Antibody substitutions against a putative restriction endonuclease domain

A tryptophan on a surface loop is the landmark of this site on a putative restriction endonuclease domain-containing protein from Terriglobia. The binder is an antibody Fv whose heavy and light variable domains both reach that tryptophan. All structures and effects described here come from a computational model, and real binding may differ.

Target: MPTAVIELPAKLDPTRKRWTRSEYDQLYSSARLDGQRLELIEGELIDKMGKNRPHGNSLRLLHQWLVGVFGWTVVSHEEPIDVAPEDNPTNEPEPDLSVTKRDLSSFRENPRPEDLRLVVEVADSSLGLDLTTKAALYARAGIVEYWVLDVAGRRLIVHRDPQAGRYRSVVAYGEHESVAPLGAPKSFLRVGDVFV

Starting design: VH: EVQLVQSGAEVKKPGESLKISCKGSGYSFTKAYVGWVRQMPGKGLEWMGMIYVDISFTYYSEKFKVQVTISADKSISTAYLQWSSLKASDTAMYYCARNKKRMNTILVYWGQGTLVTVSS VL: DIVMTQTPLSLSVTPGQPASISCRSSQSMVRKFGTVSQHWYLQKPGQSPQLLIYETSERFSGVPDRFSGSGSGTDFTLKISRVEAEDVGVYYCMQVSPNTMTFGQGTKVEIK

The predicted pose of the binder on its target:
């Protein structure tokens, strides 16, 4: 009779490659990712290329509104930003839209959290990531205002007052409601205007 | 190296339509702001407008917004400047120019220019 | 709207001598949410314009350090510490505001 029960070795599960920002930046510099929309979040590469027509329409409408309020010199589309110093080595998010406090052409490096008035994610399939992982990431960075435009839910979720890795104010605005960004408190967006 | 290649010179009569093109590099052009600048014979530079190619967001100088149409086809990395009805006063050199990443409103790379001549 | 006025409109310079070009905006463009972005371009004879100085004082890649820019508010200056033959052309200031770009009328620089 066999006397041995095969004892499974104490084996670590296969680990996923965790990317550093340095490795990620090298990967992009190879030009082999041309036409891809990626970002680095907690050591993982996130694919943002899954846009549909409602997402693209809402992004365009919100971009136009932000440019009308703040001007085009400070409104960025899908460009990387810094987050908290402890998070930067494993994160390089590329928010759908961002608004800076000074001209985009004045930056030699990624805008820092203190350079940002507003970060926006236009969410479709990414809503869970945008409301959990990214919200915490931006709150740890001290980014004063974070908007998630929920395309399917036809609402705008406004995050404010970052403290201890979370936003203390999280308010959802429906299509018939209006909200102004902290940086432009007299400029009201009617939320329904960014949906087709 | 980033290059912008414009369509060739045009000789037109008043009332005719015209569409001139500005072709650039693939992904980097798709994420570009592309501007159009007019230079009338012997005159200075005039900014006409700008397009963010990726989502076709267009911005016009007040002077030009009813006179021309700016558009793009990102699938072929090309921006366009178009007239529905040319005038003799549209005779000019037309440059396309685009930003560099992080320099959204700075016209860094310039095309060679397209000379448009409108005469009866 | 914004008018950018350059002075002088024409400048004839002995090689090796300094040159200075002034640019004045008709209005302060200190917007509620942004800064004034001001740039300098050179158009050499028969060429497309090229960027020299961006954000008032930053030299673009490959621009010799004899070129410098300064200014704030409505008043901006381009200086060439020693003019060389290759510096001949028309210099344009340009100002970016939140919804437009405006060129000055140009300053032609020639060598005596």
């Amino acid at each position: 009779m066999p006397t041995a029960v095969i004892e499974l070795p104490a084996k670590l599960d296969p680990t996923r490659k965790r990317w550093t920002r340095s490795e990620y930046d090298q990967l992009y510099s190879s030009a082999r990712l041309d036409g891809q929309r990626l970002e680095l979040i907690e050591g993982e590469l996130i694919d943002k290329m899954g846009k549909n027509r409602p997402h693209g329409n809402s992004l365009r409408l919100l971009h136009q509104w932000l440019v009308g309020v703040f001007g085009w010199t400070v409104v960025s589309h899908e460009e990387p930003i810094d987050v908290a110093p402890e998070d930067n080595p494993t994160n390089e998010p590329e928010p759908d839209l961002s608004v800076t406090k000074r001209d985009l052409s004045s930056f030699r490096e990624n805008p820092r959290p203190e350079d940002l008035r507003l970060v926006v994610e236009v969410a479709d399939s990414s809503l869970g990531l945008d409301l959990t992982t990214k919200a915490a990431l931006y709150a740890r960075a001290g980014i004063v205002e974070y908007w998630v435009l929920d395309v399917a839910g036809r609402r705008l979720i406004v995050h404010r007052d970052p403290q201890a890795g979370r936003y203390r104010s999280v308010v959802a605005y429906g299509e018939h409601e209006s909200v102004a960004p902290l940086g432009a408190p007299k400029s009201f967006l009617r939320v329904g205007d960014v949906f087709v | 190296e980033v290059q912008l290649v414009q369509s060739g010179a045009e000789v037109k009569k008043p009332g005719e339509s015209l569409k001139i093109s500005c072709k650039g590099s693939g992904y980097s052009f798709t994420k570009a702001y592309v501007g159009w600048v007019r230079q009338m014979p012997g005159k200075g530079l005039e900014w006409m407008g700008m397009i963010y190619v990726d989502i076709s967001f267009t911005y016009y100088s007040e002077k030009f917004k009813v006179q021309v149409t700016i558009s793009a086809d990102k699938s072929i990395s090309t921006a366009y400047l178009q007239w529905s009805s040319l005038k003799a006063s549209d005779t000019a050199m037309y440059y396309c120019a685009r930003n560099k990443k992080r320099m959204n409103t700075i016209l860094v790379y310039w095309g060679q220019g397209t000379l448009v001549t409108v005469s009866s | 709207d914004i008018v950018m006025t350059q002075t002088p409109l024409s400048l004839s310079v002995t090689p090796g001598q300094p040159a200075s070009i002034s640019c004045r905006s008709s209005q302060s463009m200190v917007r509620k949410f942004g800064t004034v972005s001001q740039h300098w371009y050179l158009q050499k004879p028969g060429q497309s314009p090229q960027l020299l100085i961006y954000e008032t004082s930053e030299r673009f890649s490959g621009v010799p350090d004899r070129f410098s820019g300064s200014g704030s508010g409505t008043d901006f200056t381009l200086k060439i510490s020693r003019v060389e033959a290759e510096d001949v052309g028309v210099y344009y200031c340009m100002q970016v505001s939140p919804n437009t770009m405006t060129f000055g009328q140009g300053t032609k620089v020639e060598i005596k």

Numbering runs sequentially along each chain and follows no antibody scheme. Binder residues are marked heavy or light, and all others belong to the target. At the start, heavy CDR-H2 lies against a target helix bearing Arg60, His63 and Val67, light CDR-L1 meets Val69 and Phe70, and both chains gather around Trp72. Each step makes one substitution in the template, meaning the best design so far, which is replaced only when a variant ranks higher.

What does light Thr100Ser do in CDR-L3?

Prediction: The variant ranks lower than the template. The threonine only grazes target Trp72, and with serine the complex cannot be placed with confidence. The lost methyl group may help shape the loop, but the contacts do not establish a cause.

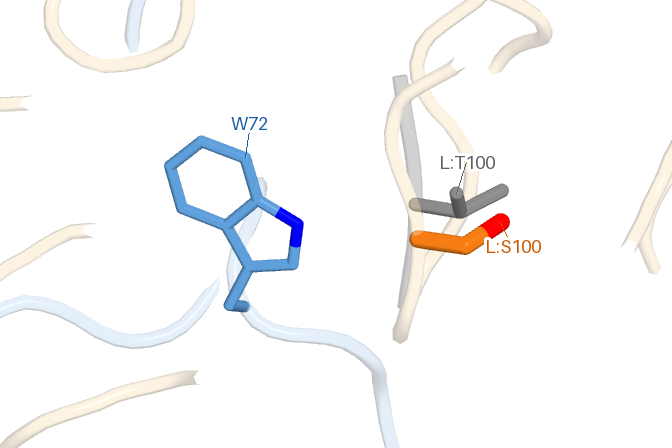
Light Thr100Ser beside Trp72, with the old side chain in gray, the new one in orange and the target in blue. These views use one predicted model apiece and draw its polar contacts as dashes; the text follows the consensus of the predictions, so the two can differ.

How does heavy Lys101Arg fare in CDR-H3?

Prediction: It is predicted to be advantageous, and this variant becomes the template. The lysine makes only marginal contact with target Glu79, whereas arginine rests against Tyr28. Both side chains are positive, so the benefit plausibly comes from arginine's longer reach and flat guanidinium group, which suits an aromatic neighbour.

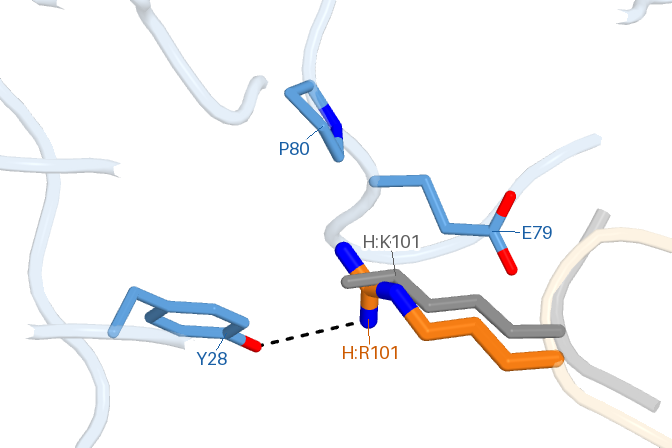
Heavy Lys101Arg with target Tyr28, Glu79 and Pro80.

What follows from light Gly34Arg in CDR-L1?

Prediction: The predicted effect is strongly negative. The glycine sits at the edge of contact with target Lys101 and Arg102, and the arginine variant has no reliably modelled binding position. A bulky positive group may be crowded and repelled there, or the loop may need glycine's backbone freedom.

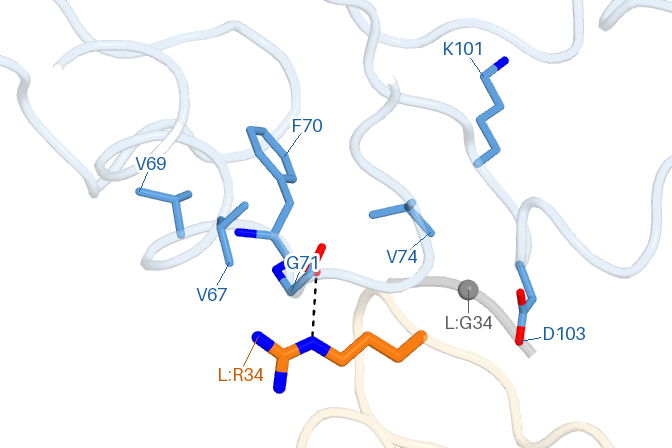
Light Gly34Arg among target residues including Phe70, Lys101 and Asp103.

Does light Tyr54Phe, in the framework, change the ranking?

Prediction: The ranking hardly moves, and the template stays. The tyrosine brushes target Ser105 and Arg108, while phenylalanine settles against Arg108. The ring is retained, and the hydroxyl appears to contribute little.

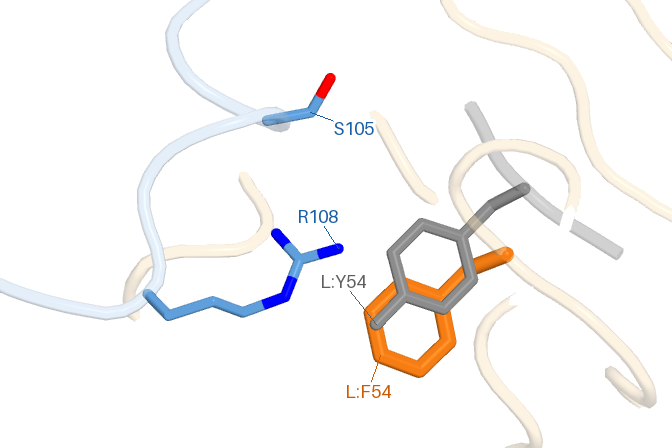
Light Tyr54Phe near target Ser105 and Arg108.

What is the effect of heavy Ile55His in CDR-H2?

Prediction: The variant is predicted to bind better, and the histidine is carried forward with heavy Arg101. Isoleucine lies against Arg60 and His63 on the target helix. Histidine instead contacts Leu59 and Glu78 and forms hydrogen bonds to Arg37 and Glu78. Nearby, heavy Tyr33 takes over the hydrogen bond to target His77 from heavy Tyr52, and heavy Phe57 shifts from target Gln64 to Leu59 and Arg60. The gain could reflect either the new polar contacts or a shape that fits this partly polar surface better.

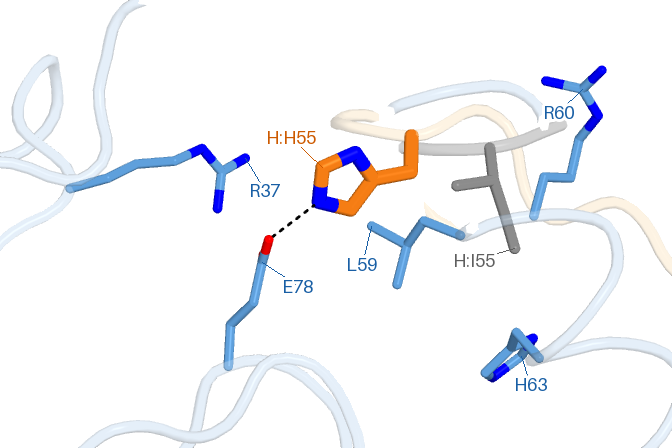
Heavy Ile55His with target Arg37, Leu59, Arg60, His63 and Glu78.

How does light Phe33Met in CDR-L1 compare with the template?

Prediction: It ranks lower. In the current template, the phenylalanine lies against target Phe70 and Arg117, and methionine keeps only the Phe70 contact. A flexible hydrophobic chain seems a poor replacement for a flat ring, which can pair with both aromatic and guanidinium groups.

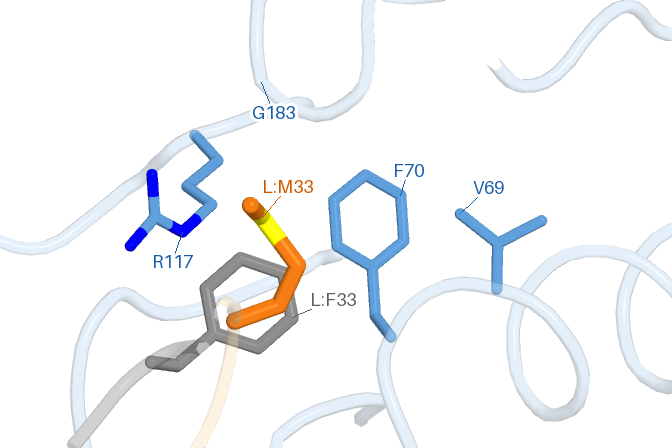
Light Phe33Met with target Val69, Phe70, Arg117 and Gly183.

What happens with light Phe33Pro at the same position?

Prediction: This substitution is predicted to be damaging. Proline gives up the packing against target Phe70 and Arg117, leaving faint contact with Lys101 and Arg117. Light Ser37 gains a hydrogen bond to target Asp103, while heavy Phe57 leaves target Leu59. Proline's compact ring probably cannot span the space that phenylalanine fills.

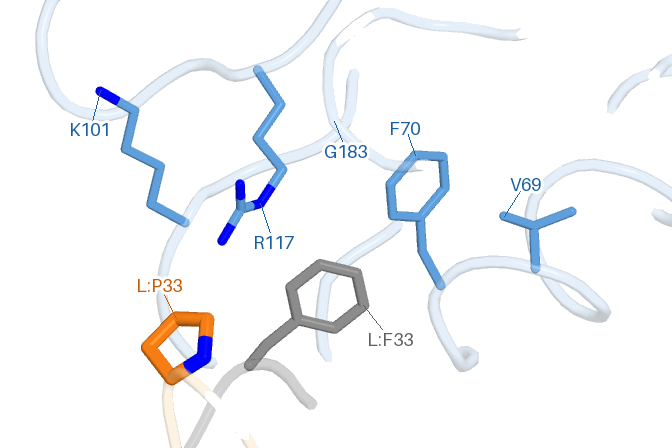
Light Phe33Pro with target Val69, Phe70, Lys101, Arg117 and Gly183.

Where does heavy Arg102Asn, in CDR-H3, rank?

Prediction: It ranks about level with the template and is not kept. Arginine forms hydrogen bonds to target Asn110 and the backbone of Glu109, whereas asparagine holds no consistent contact. Those bonds may add little net stability, as is common where water can take their place.

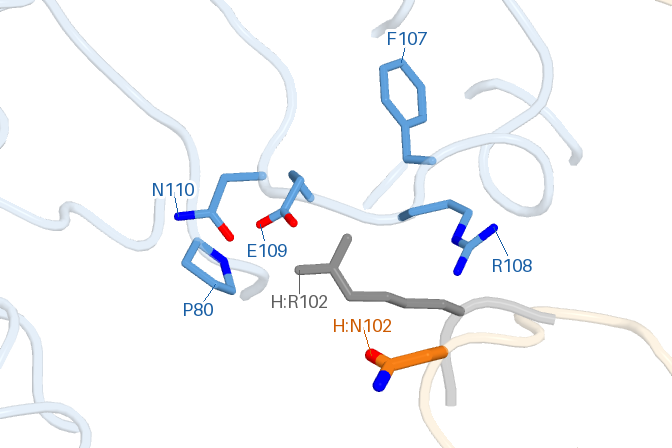
Heavy Arg102Asn with target Pro80, Phe107, Arg108, Glu109 and Asn110.

What does heavy His55Trp do in CDR-H2?

Prediction: It is predicted to be tolerated, with no clear gain, so histidine stays. Tryptophan drops the hydrogen bonds to target Arg37 and Glu78, spreads over Leu59, Arg60, His63 and His77, and hydrogen bonds to His63. Among the neighbouring shifts, the bond to His77 returns to heavy Tyr52, and heavy Asp54 is no longer close to the like charge of target Glu78. Broader packing may compensate for the lost polar contacts.

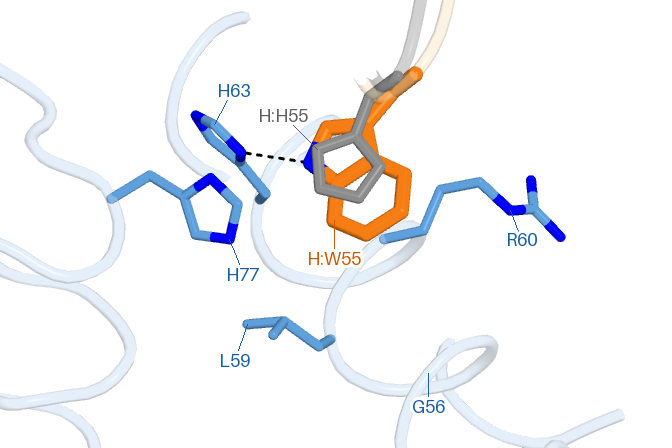
Heavy His55Trp with target Leu59, Arg60, His63 and His77, the old binder overlaid on the new pose.

And how does heavy His55Leu fare?

Prediction: The predicted effect is neutral, and the template is unchanged. Leucine nestles against target Leu59, Arg60, His63 and His77 without histidine's hydrogen bonds, so those bonds appear dispensable. Histidine, tryptophan and leucine rank alike, and none branches at the beta carbon as isoleucine does. Shape near the backbone may therefore matter more than polarity.

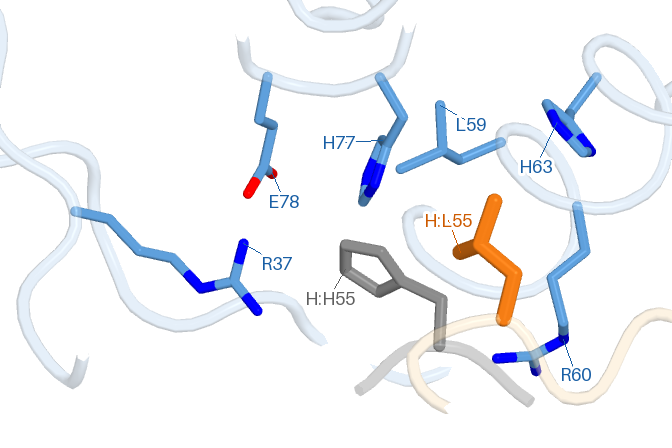
Heavy His55Leu with target Arg37, Leu59, Arg60, His63, His77 and Glu78.

What is the outcome of light Phe33Leu in CDR-L1?

Prediction: The variant is predicted to bind worse. Leucine only skims target Val69, Phe70, Lys101 and Arg117, where phenylalanine sits firmly against Phe70 and Arg117. As with methionine, hydrophobic character alone seems insufficient.

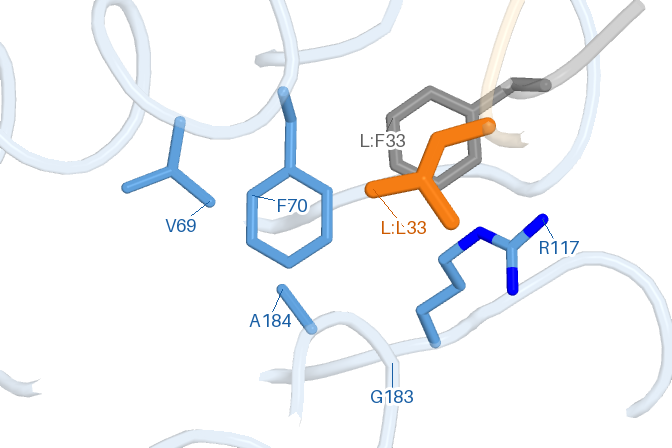
Light Phe33Leu with target Val69, Phe70, Arg117, Gly183 and Ala184.

How does the design respond to light Phe33Ser?

Prediction: It ranks far lower. Serine loses target Phe70 and Arg117 and makes just a glancing contact with target Arg102. Contacts shift elsewhere, including a new salt bridge from heavy Arg102 to target Glu92, without rescuing the design. A small polar side chain probably leaves the hydrophobic patch uncovered.

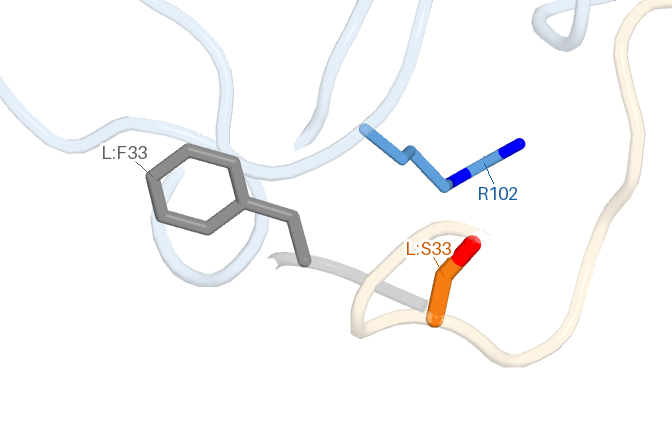
Light Phe33Ser near target Arg102, the old binder overlaid on the new pose.

What comes of heavy Ser56Gln in CDR-H2?

Prediction: The ranking is essentially unchanged, and serine stays. Both side chains lie just within reach of target Arg60, which suggests a peripheral position with room for either. Light Val96 loses its packing against target Trp72 at no evident cost.

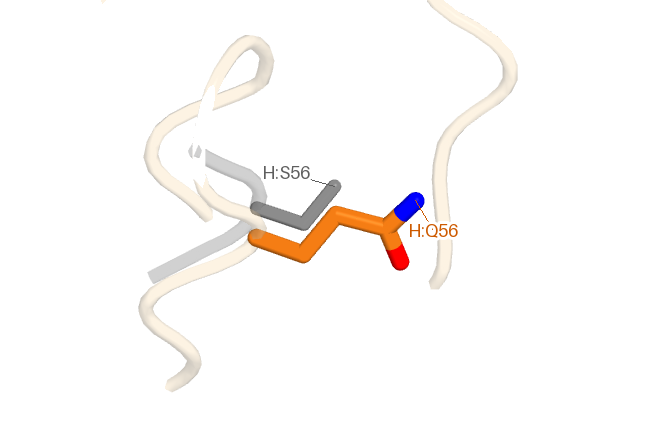
Heavy Ser56Gln, with no target residue close enough to be drawn.

Which way does light Thr35Arg in CDR-L1 move the design, if at all?

Prediction: The predicted effect is negative. Threonine has only slight contact with target Asp103, while arginine forms a salt bridge with it, so the contacts do not explain the result. Confining a long charged side chain and stripping away its water may cost more than the bridge returns.

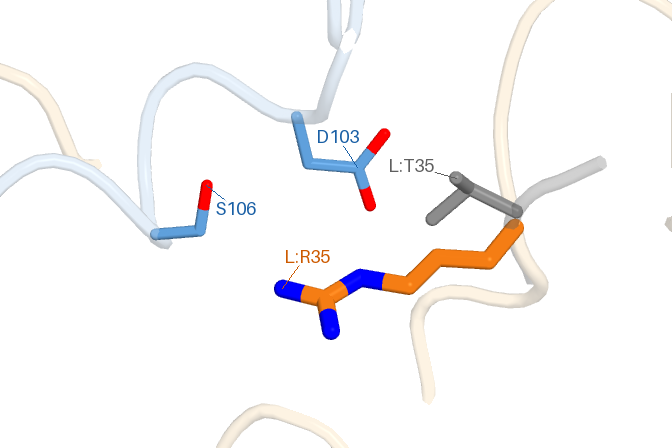
Light Thr35Arg with target Asp103 and Ser106.

What does light Phe33Val do in the same loop?

Prediction: It is predicted to be severely damaging. Valine no longer packs against target Phe70 or Arg117 and scarcely reaches Lys101 and Arg102 of the target. A hydrogen bond gained between light Ser37 and target Asp103 does not make up the difference. The short, branched side chain presumably cannot supply the reach and flat face of the aromatic ring.

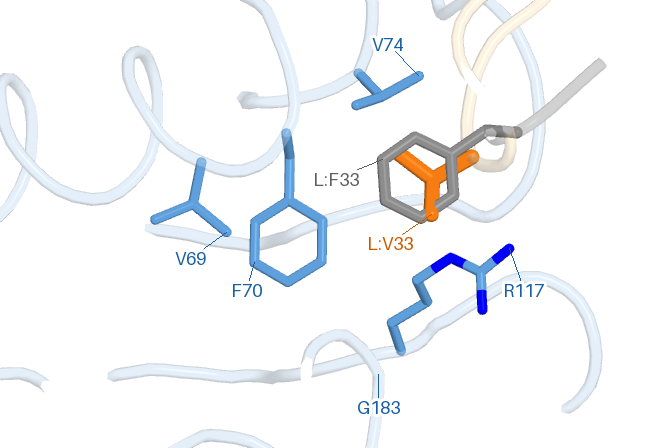
Light Phe33Val with target Val69, Phe70, Val74, Arg117 and Gly183.

How does light Glu55Thr in CDR-L2 compare?

Prediction: It is predicted to bind about as well as the template and is not adopted. Threonine preserves the hydrogen bond to target Ser105 and removes a negative charge from beside Asp103, but loses glutamate's packing against Ser105. Heavy Arg101 also gains contact with target Glu79. These gains and losses may cancel.

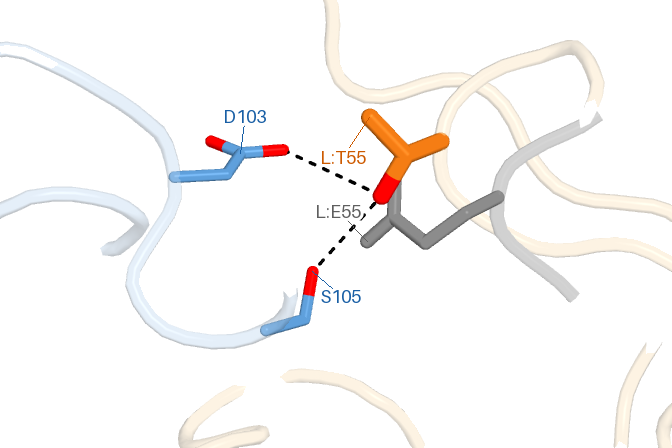
Light Glu55Thr with target Asp103 and Ser105.

What is the effect of heavy Thr105Gly in CDR-H3?

Prediction: The variant ranks far higher and becomes the template. Threonine presses against target Trp72 and Thr73, which glycine hardly contacts. With that side chain gone, heavy Tyr33 trades its hydrogen bond to target His77 for packing against Trp72. Heavy Tyr52 meets target His63 and bonds to His77, while heavy His55 releases target Glu78. A reasonable inference is that less bulk, or a more flexible backbone, lets the neighbouring aromatic residues seat better.

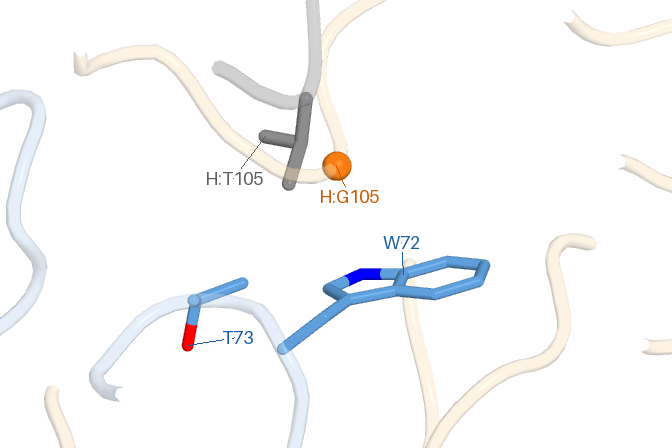
Heavy Thr105Gly with target Trp72 and Thr73.

The best design of the series combines heavy Ile55His, Lys101Arg and Thr105Gly with an unchanged light chain. It ranks far above the start, and its interface is predicted with confidence.

Final design: VH: EVQLVQSGAEVKKPGESLKISCKGSGYSFTKAYVGWVRQMPGKGLEWMGMIYVDHSFTYYSEKFKVQVTISADKSISTAYLQWSSLKASDTAMYYCARNKRRMNGILVYWGQGTLVTVSS VL: DIVMTQTPLSLSVTPGQPASISCRSSQSMVRKFGTVSQHWYLQKPGQSPQLLIYETSERFSGVPDRFSGSGSGTDFTLKISRVEAEDVGVYYCMQVSPNTMTFGQGTKVEIK

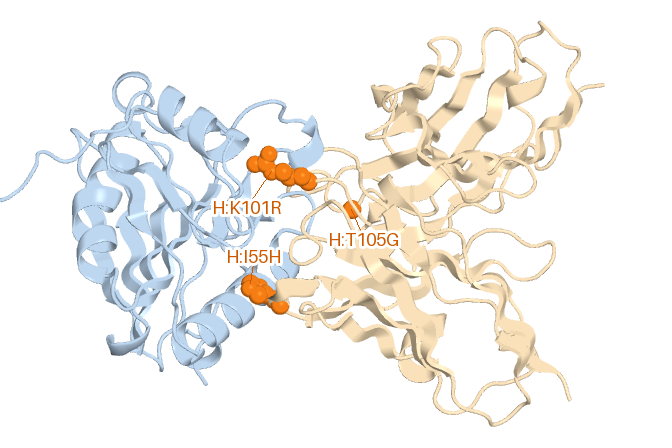
The whole final complex, with the target in pale blue, the binder in pale orange and the side chains that differ from the start as orange spheres.

The predictions favor a binder that surrounds target Trp72 with aromatic and hydrophobic groups while leaving it room. In the final model, heavy Tyr33 and Met50 and light Val96, Asn99 and Met101 enclose it, and heavy Asn104 and light Asn99 hydrogen bond to its backbone. Beside it, glycine is strongly preferred to threonine at heavy position 105.

Along the target helix, heavy Tyr52, Phe57 and Tyr59 supply aromatic packing. Histidine, tryptophan or leucine suits heavy position 55, where isoleucine is less favored. Arginine is preferred to lysine at heavy position 101 and ends up in a salt bridge with target Glu79. On the light chain, position 33 calls for phenylalanine against the patch around target Phe70, since every replacement tried ranks lower, serine and valine by the most.

The predictions argue against arginine at light positions 34 and 35, even where it makes a salt bridge, and against serine at light position 100. Heavy positions 56 and 102 and light positions 54 and 55 each tolerate the one alternative tried. Overall, the modelled site appears to reward well-seated aromatic rings and a good fit around its tryptophan more reliably than added polar contacts.